Client: A proline on a target strand lies where two of the binder's helices meet the surface. The target is a GCN5-related N-acetyltransferase from Sphingomonadales.

Target sequence: MPDTLTYPRTVTAGARTITLRLMERDDAPALVAFAEALPPHDLLFLLRDIRNPKVVAAWIEQVERGQIRSLVALEDGRIVGCTALARDELSWSPHVADIRMLISPAMRGTGFGRVLAQECVAMGMADGESKLTARLTPDQGAALKVFEDLGFLPEALLRNHVRDAQGELHDIAIMALDLERQGGMKALYGMG

Starting 64-residue minibinder: DDELERRLESYVRFLRMFARRSDNPEFREEIREAIEKAMSIPDREERIRMLRELLPIFMRRFRQ

Modelled complex:
Amino acid sequence: MPDTLTYPRTVTAGARTITLRLMERDDAPALVAFAEALPPHDLLFLLRDIRNPKVVAAWIEQVERGQIRSLVALEDGRIVGCTALARDELSWSPHVADIRMLISPAMRGTGFGRVLAQECVAMGMADGESKLTARLTPDQGAALKVFEDLGFLPEALLRNHVRDAQGELHDIAIMALDLERQGGMKALYGMG
Amino acid sequence: DDELERRLESYVRFLRMFARRSDNPEFREEIREAIEKAMSIPDREERIRMLRELLPIFMRRFRQ
Repeated sequence: MPDTLTYPRTVTAGARTITLRLMERDDAPALVAFAEALPPHDLLFLLRDIRNPKVVAAWIEQVERGQIRSLVALEDGRIVGCTALARDELSWSPHVADIRMLISPAMRGTGFGRVLAQECVAMGMADGESKLTARLTPDQGAALKVFEDLGFLPEALLRNHVRDAQGELHDIAIMALDLERQGGMKALYGMG
Repeated sequence: DDELERRLESYVRFLRMFARRSDNPEFREEIREAIEKAMSIPDREERIRMLRELLPIFMRRFRQ
């Protein structure tokens, strides 16, 4: 299964044709612009604000060091989504990878969120990870459905963990998938 | 505001995910009853607060 994950490659989401490819250093300005165009609420589950060019530069450095594997999703040459699969080889949890995904509002309702989530799960399996996690704010019902369908379950609720631009506090739900016991084979074969 | 409604829906969904994964009919019924009781609370913010408090309880019991 990992041998089928070659990039660039074309996927479809409804009637749309999307190119998935590995993130490159030259993507930095487009990533900042993409993040600036998103509703700020959509950025809350990220550890750092990717609208800041310094944060994007640090992200790309982590990609170059192999700490993060990232895709960009392109429609007609424009970024419509991106991913990060992050782990820390120097931690006590090198067997755990964290999935981060952002999708343009224009792509909502097309099934693209599932396509990206399935891709992240496949990458985690190819990397030999034992467990995948994803962070959600509780008001992200569509994303929650996608992760539920892939076999993720809530594992923790971090109360009042992020503050939005209006000063309002939000919880973070940690969703998890155990690749070796609960969902590895099912996620792979059920990934459609 | 639609945000509070979306939060409420997500907390209910979290609880229901545990019910769907359990083979224990008593556990499933306890979740159903807890959701029903919380949803009867008139104040929406208190309703969400109750659901937030229920989630770690059922998470712990599910894993036992």

Consultant: That proline is Pro154, met by binder helices 1 and 3. Every structure and binding outcome here is a computational prediction, not a measurement. Residues numbered above 64 are the target's, as is His41; the rest are the binder's. Each round is compared with the parent sequence, the best design so far.

Client: The first round is F14D+R21L. Phe14 rests on Leu144, Pro154 and Ala173, while Arg21 touches Leu153 and hydrogen-bonds to the Gly151 backbone. What does this do to binding?

Consultant: Predicted binding becomes far weaker, and the parent stays. No reliable bound arrangement emerges. Pushing a carboxylate into a nonpolar patch is a plausible cause, though the two replacements are not tested separately.

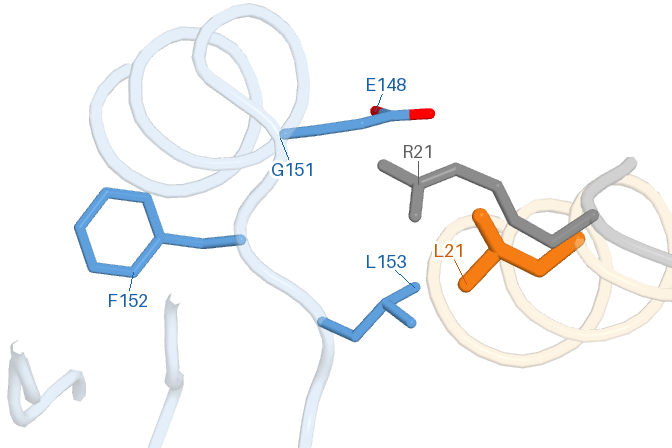
R21L, overlaid on the parent's pose near Glu148, Gly151, Phe152 and Leu153, with the old side chain gray, the new one orange and target residues blue. Only one of the repeated predictions is pictured each time, with dashes for its possible hydrogen bonds; the text goes by what most predictions agree on, which may be fewer bonds.

Client: In E3I+E53W, Glu3 sits near the like charges of Asp139, Asp164 and Glu168, and Glu53 pairs with Arg159. Is it true that binding would be unaffected?

Consultant: Yes, essentially, in the prediction, so neither is kept. Ile3 grazes Asp139, and Trp53 finds no lasting partner. Relief from repulsion may offset the lost salt bridge, or both may matter little.

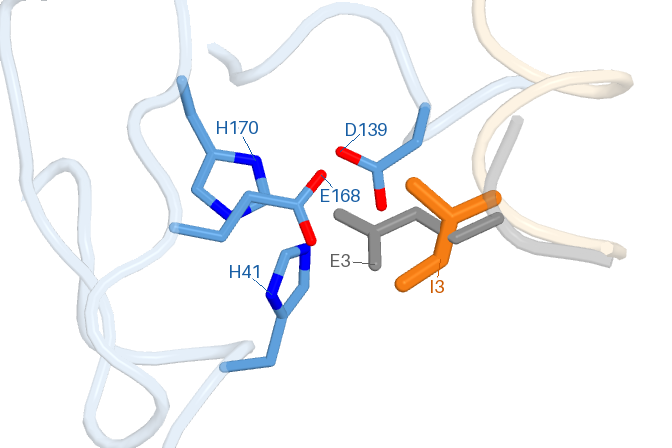
E3I beside the target's His41, Asp139, Glu168 and His170.

Client: E3Y+R7T replaces that same glutamate, along with an arginine that hydrogen-bonds to His170. Could this weaken the interaction?

Consultant: Unlikely; it is predicted to strengthen it, and both enter the parent sequence. Tyr3 lies against Asp139, while Thr7 only brushes Pro138 and Asp139. A neutral ring probably suits this acidic edge better than a carboxylate, but the gain belongs to the pair.

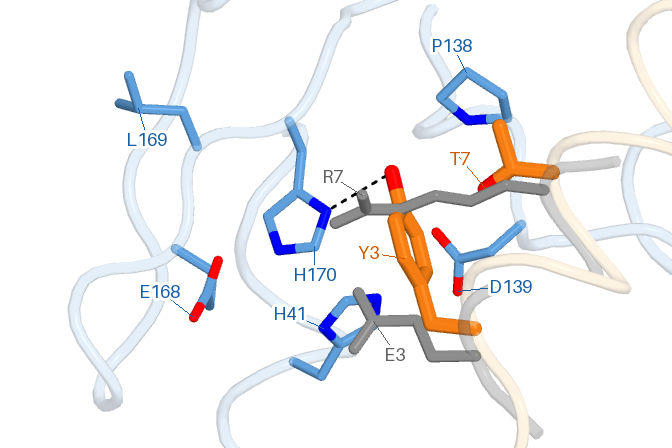
E3Y+R7T with the target's His41, Pro138, Asp139, Glu168, Leu169 and His170.

Client: Ser10 touches Pro138 and hydrogen-bonds to its backbone. What follows from S10G?

Consultant: Computed binding becomes stronger, and Gly10 is carried forward. It makes only faint contact with Pro138 and Leu144, but Arg13 now reaches Lys145 and Phe14 reaches Pro138. Glycine usually costs helix stability; here, removing the side chain may let the helix settle closer.

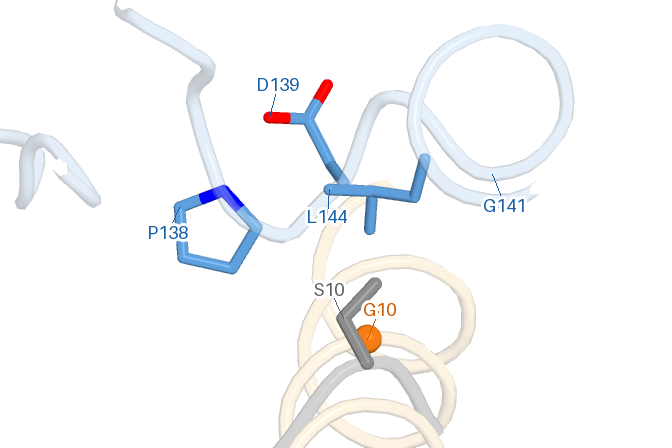
S10G facing Pro138, Asp139, Gly141 and Leu144.

Client: Next is R20K+M59I. Arg20 forms a salt bridge with Glu148, and Met59 covers Pro154, Glu155 and Ala156. Would binding stay the same?

Consultant: No, it is expected to rise, and both are kept. Lys20 and Ile59 retain those partners. Leu55 gains contact with Pro154 and Arg52 with Asp171, while Arg63 loses its hydrogen bond to the Pro154 backbone. The stiffer, branched isoleucine may seat helix 3 better, though lysine could contribute too.

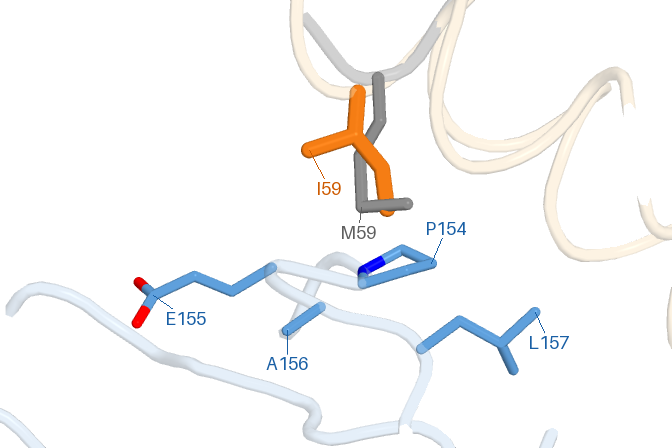
M59I over Pro154, Glu155, Ala156 and Leu157.

Client: Thr7 only skims Pro138 and Asp139. Could T7I weaken the interaction?

Consultant: Unlikely; predicted binding stays similar, and Thr7 remains. Ile7 presses more fully on both residues, but extra nonpolar contact at this partly polar edge seems to buy little.

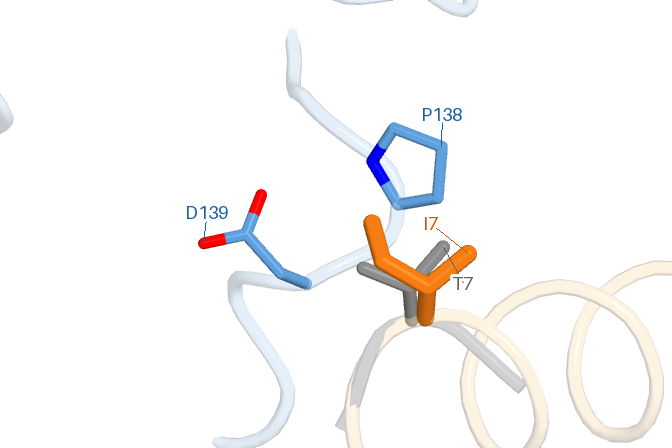
T7I next to Pro138 and Asp139.

Client: By now Tyr3 touches the target's His41, Asp139 and His170, hydrogen-bonding to the last, and Arg63 pairs with Glu155. What is the consequence of Y3N+R63Q?

Consultant: Essentially none in the model, and the parent is unchanged. Asn3 hardly reaches Asp139 and His170, and Gln63 just grazes Glu155. The lost contacts would suggest a cost, so they do not explain this result.

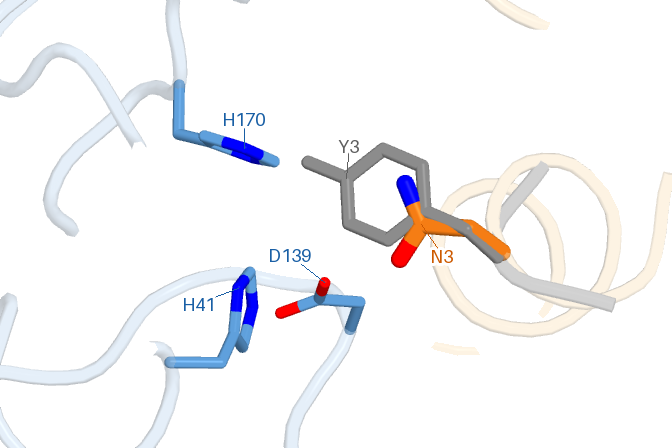
Y3N near the target's His41, Asp139 and His170.

Client: Then comes P56E+R63W. Pro56 lightly touches Leu157 and Arg159, and Arg63 still pairs with Glu155. Is binding unaffected?

Consultant: No, predicted binding rises, and both join the parent sequence. Glu56 rests on Leu157 and forms a salt bridge with Arg159, which Glu53 gives up. Trp63 lies on Leu153 and Glu155 and hydrogen-bonds to the Pro154 backbone. The Arg52 packing on Asp171 and Leu55 packing on Pro154 drop out. Charge pairing, the broad indole ring and removal of a proline from the helix could each help.

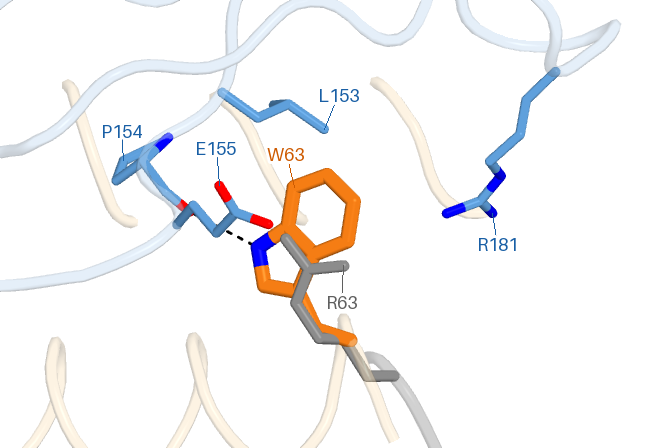
R63W with Leu153, Pro154, Glu155 and Arg181.

Client: In R13Y+E56R, Arg13 lies along Leu144 and Lys145 and pairs with Glu148, while Glu56 has its contacts with Leu157 and Arg159. Could this weaken the interaction?

Consultant: Yes, the prediction is weaker, so both are dropped. Tyr13 keeps the same neighbors but offers Glu148 a hydrogen bond in place of a salt bridge, and Arg56 puts positive charge beside Arg159. Glu53 resumes pairing with Arg159 and Met17 gains contacts, apparently too little to make up for two disrupted charge pairs.

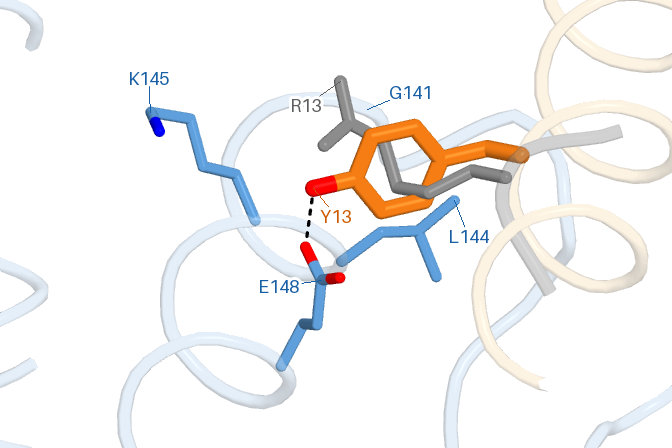
R13Y beside Gly141, Leu144, Lys145 and Glu148.

Client: Arg6 rests on Asp139 and forms a salt bridge with it, and Phe18 covers Leu153 and Pro154. What does R6Y+F18P do?

Consultant: Modelled binding becomes much weaker, and the parent stands. Tyr6 touches Asp139 without pairing charges, and Pro18 keeps only Pro154. Proline lacks the backbone hydrogen a helix needs, so distortion of helix 1 is a likely factor, although it is not isolated.

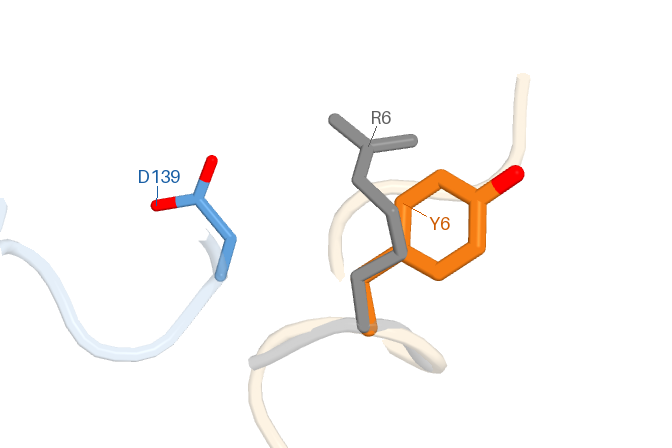
R6Y alongside Asp139.

Client: Phe14 now contacts Pro138, Leu144, Pro154, Ala173 and Met175. Would F14M leave binding as it is?

Consultant: No, computed binding rises, and Met14 is kept. It holds all those partners except Met175, and Met17 gains Leu144. A flexible nonpolar chain may fit this patch better than a rigid ring. That reading also suits the earlier aspartate variant, which put a charge here.

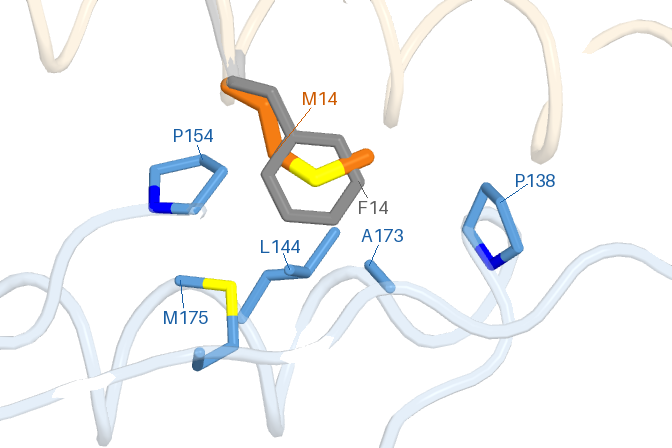
F14M among Pro138, Leu144, Pro154, Ala173 and Met175.

Client: Leu55 sits against Pro154 and Leu157 in the current parent. Could L55Y weaken the interaction?

Consultant: Yes, it is predicted to weaken it greatly, so Leu55 stays. Tyr55 keeps both contacts and adds a hydrogen bond to the Ala156 backbone, and Arg52 reaches Leu157, but Ile59 loses Pro154. The larger ring may wedge helix 3 out of its close fit.

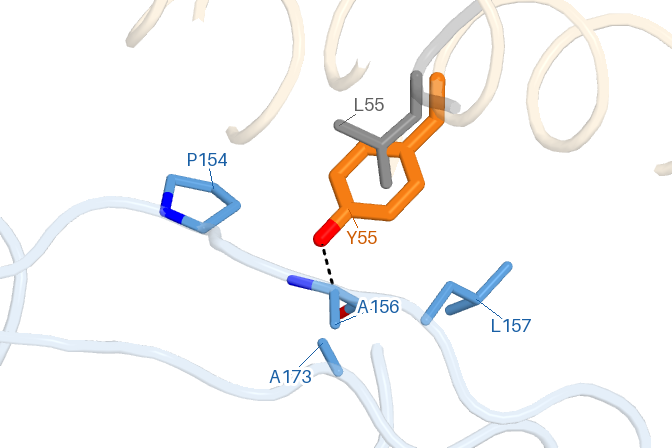
L55Y with Pro154, Ala156, Leu157 and Ala173.

Client: Consider Y3R+Y11L. Tyr3 touches the target's His41, Asp139 and His170; Tyr11 lies on Pro138 and Leu157 and hydrogen-bonds to Asp171. What happens to binding?

Consultant: It is predicted to stay about the same, and both tyrosines remain. Arg3 keeps Asp139 and the hydrogen bond to His170, and adds a salt bridge with Glu168. Leu11 retains only Pro138, while Arg52 picks up Leu157. Gains and losses may cancel.

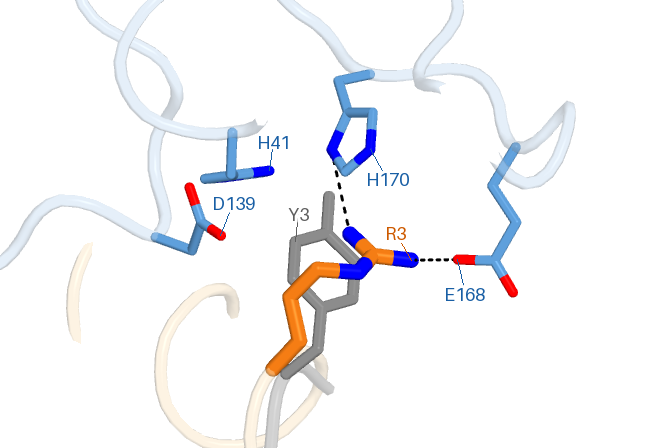
Y3R near the target's His41, Asp139, Glu168 and His170.

Client: Arg21 still touches Leu153 and hydrogen-bonds to the Gly151 backbone. Is it true that R21A would make no difference?

Consultant: Yes, expected binding is essentially unaffected, and the parent keeps Arg21. Ala21 still meets Leu153, so the hydrogen bond looks dispensable. This points toward Asp14 as the problem in the first round, although leucine and alanine need not behave alike.

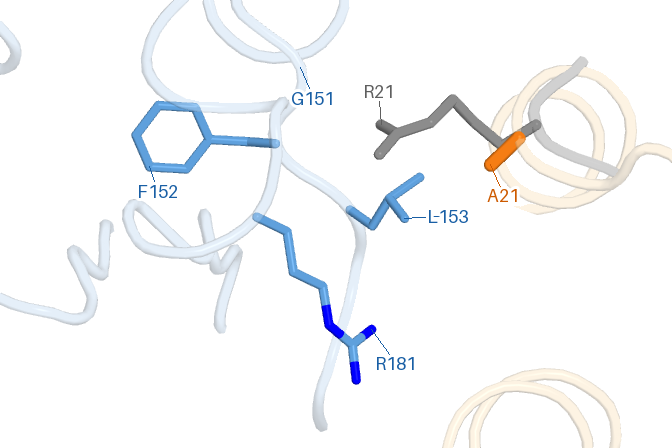
R21A beside Gly151, Phe152, Leu153 and Arg181.

Client: Arg6 now rests on Asp139 without a salt bridge. Could R6K weaken the interaction?

Consultant: Unlikely; modelled binding stays similar, and Arg6 is retained. Lys6 also lies on Asp139, though Tyr3 loses its hydrogen bond to His170. Either long, positive side chain seems acceptable here.

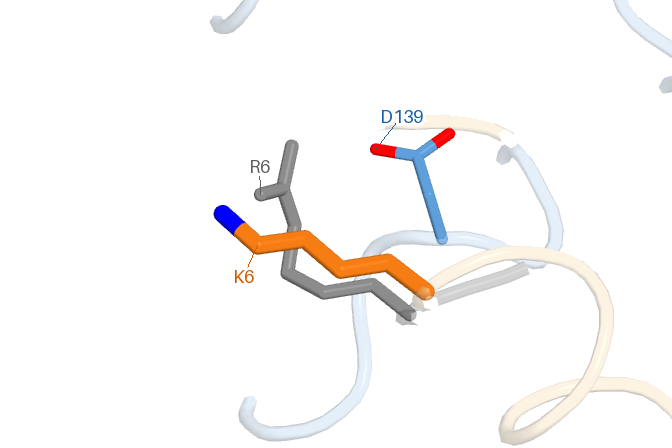
R6K alongside Asp139.

Client: Which design comes out best overall?

Consultant: The one carrying E3Y+R7T+S10G+F14M+R20K+P56E+M59I+R63W. It is predicted to bind far better than the start, with a confidently modelled interface.

Final sequence: DDYLERTLEGYVRMLRMFAKRSDNPEFREEIREAIEKAMSIPDREERIRMLRELLEIFIRRFWQ

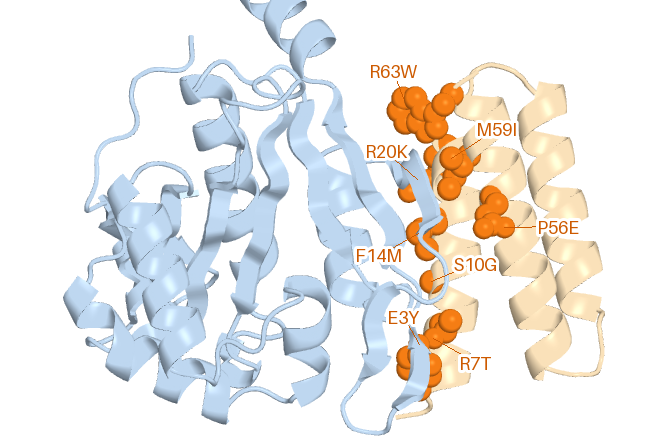
The final complex, with the target pale blue, the binder pale orange and side chains that differ from the start as orange spheres.

Client: So what does this target want from a binder?

Consultant: The predictions favor nonpolar side chains fitted closely around Pro154. From helix 1, Met14, Met17 and Phe18 cover that proline and its surroundings, including Leu144 and Leu153, with tiny Gly10 leaving room near Pro138. From helix 3, Leu55, Ile59, Phe62 and Trp63 line the strand from Leu153 to Leu157.

Around this core, they favor complementary charges: Arg13 and Lys20 toward Glu148, Glu56 toward Arg159, and Arg52 toward Asp171, which also hydrogen-bonds to Tyr11. Positions 3, 6, 7 and 21 look more tolerant. The clearest thing to avoid is a bulky ring at 55. Paired replacements also argue against an acid at 14, a proline at 18, and giving up the charge pairs at 13 and 56.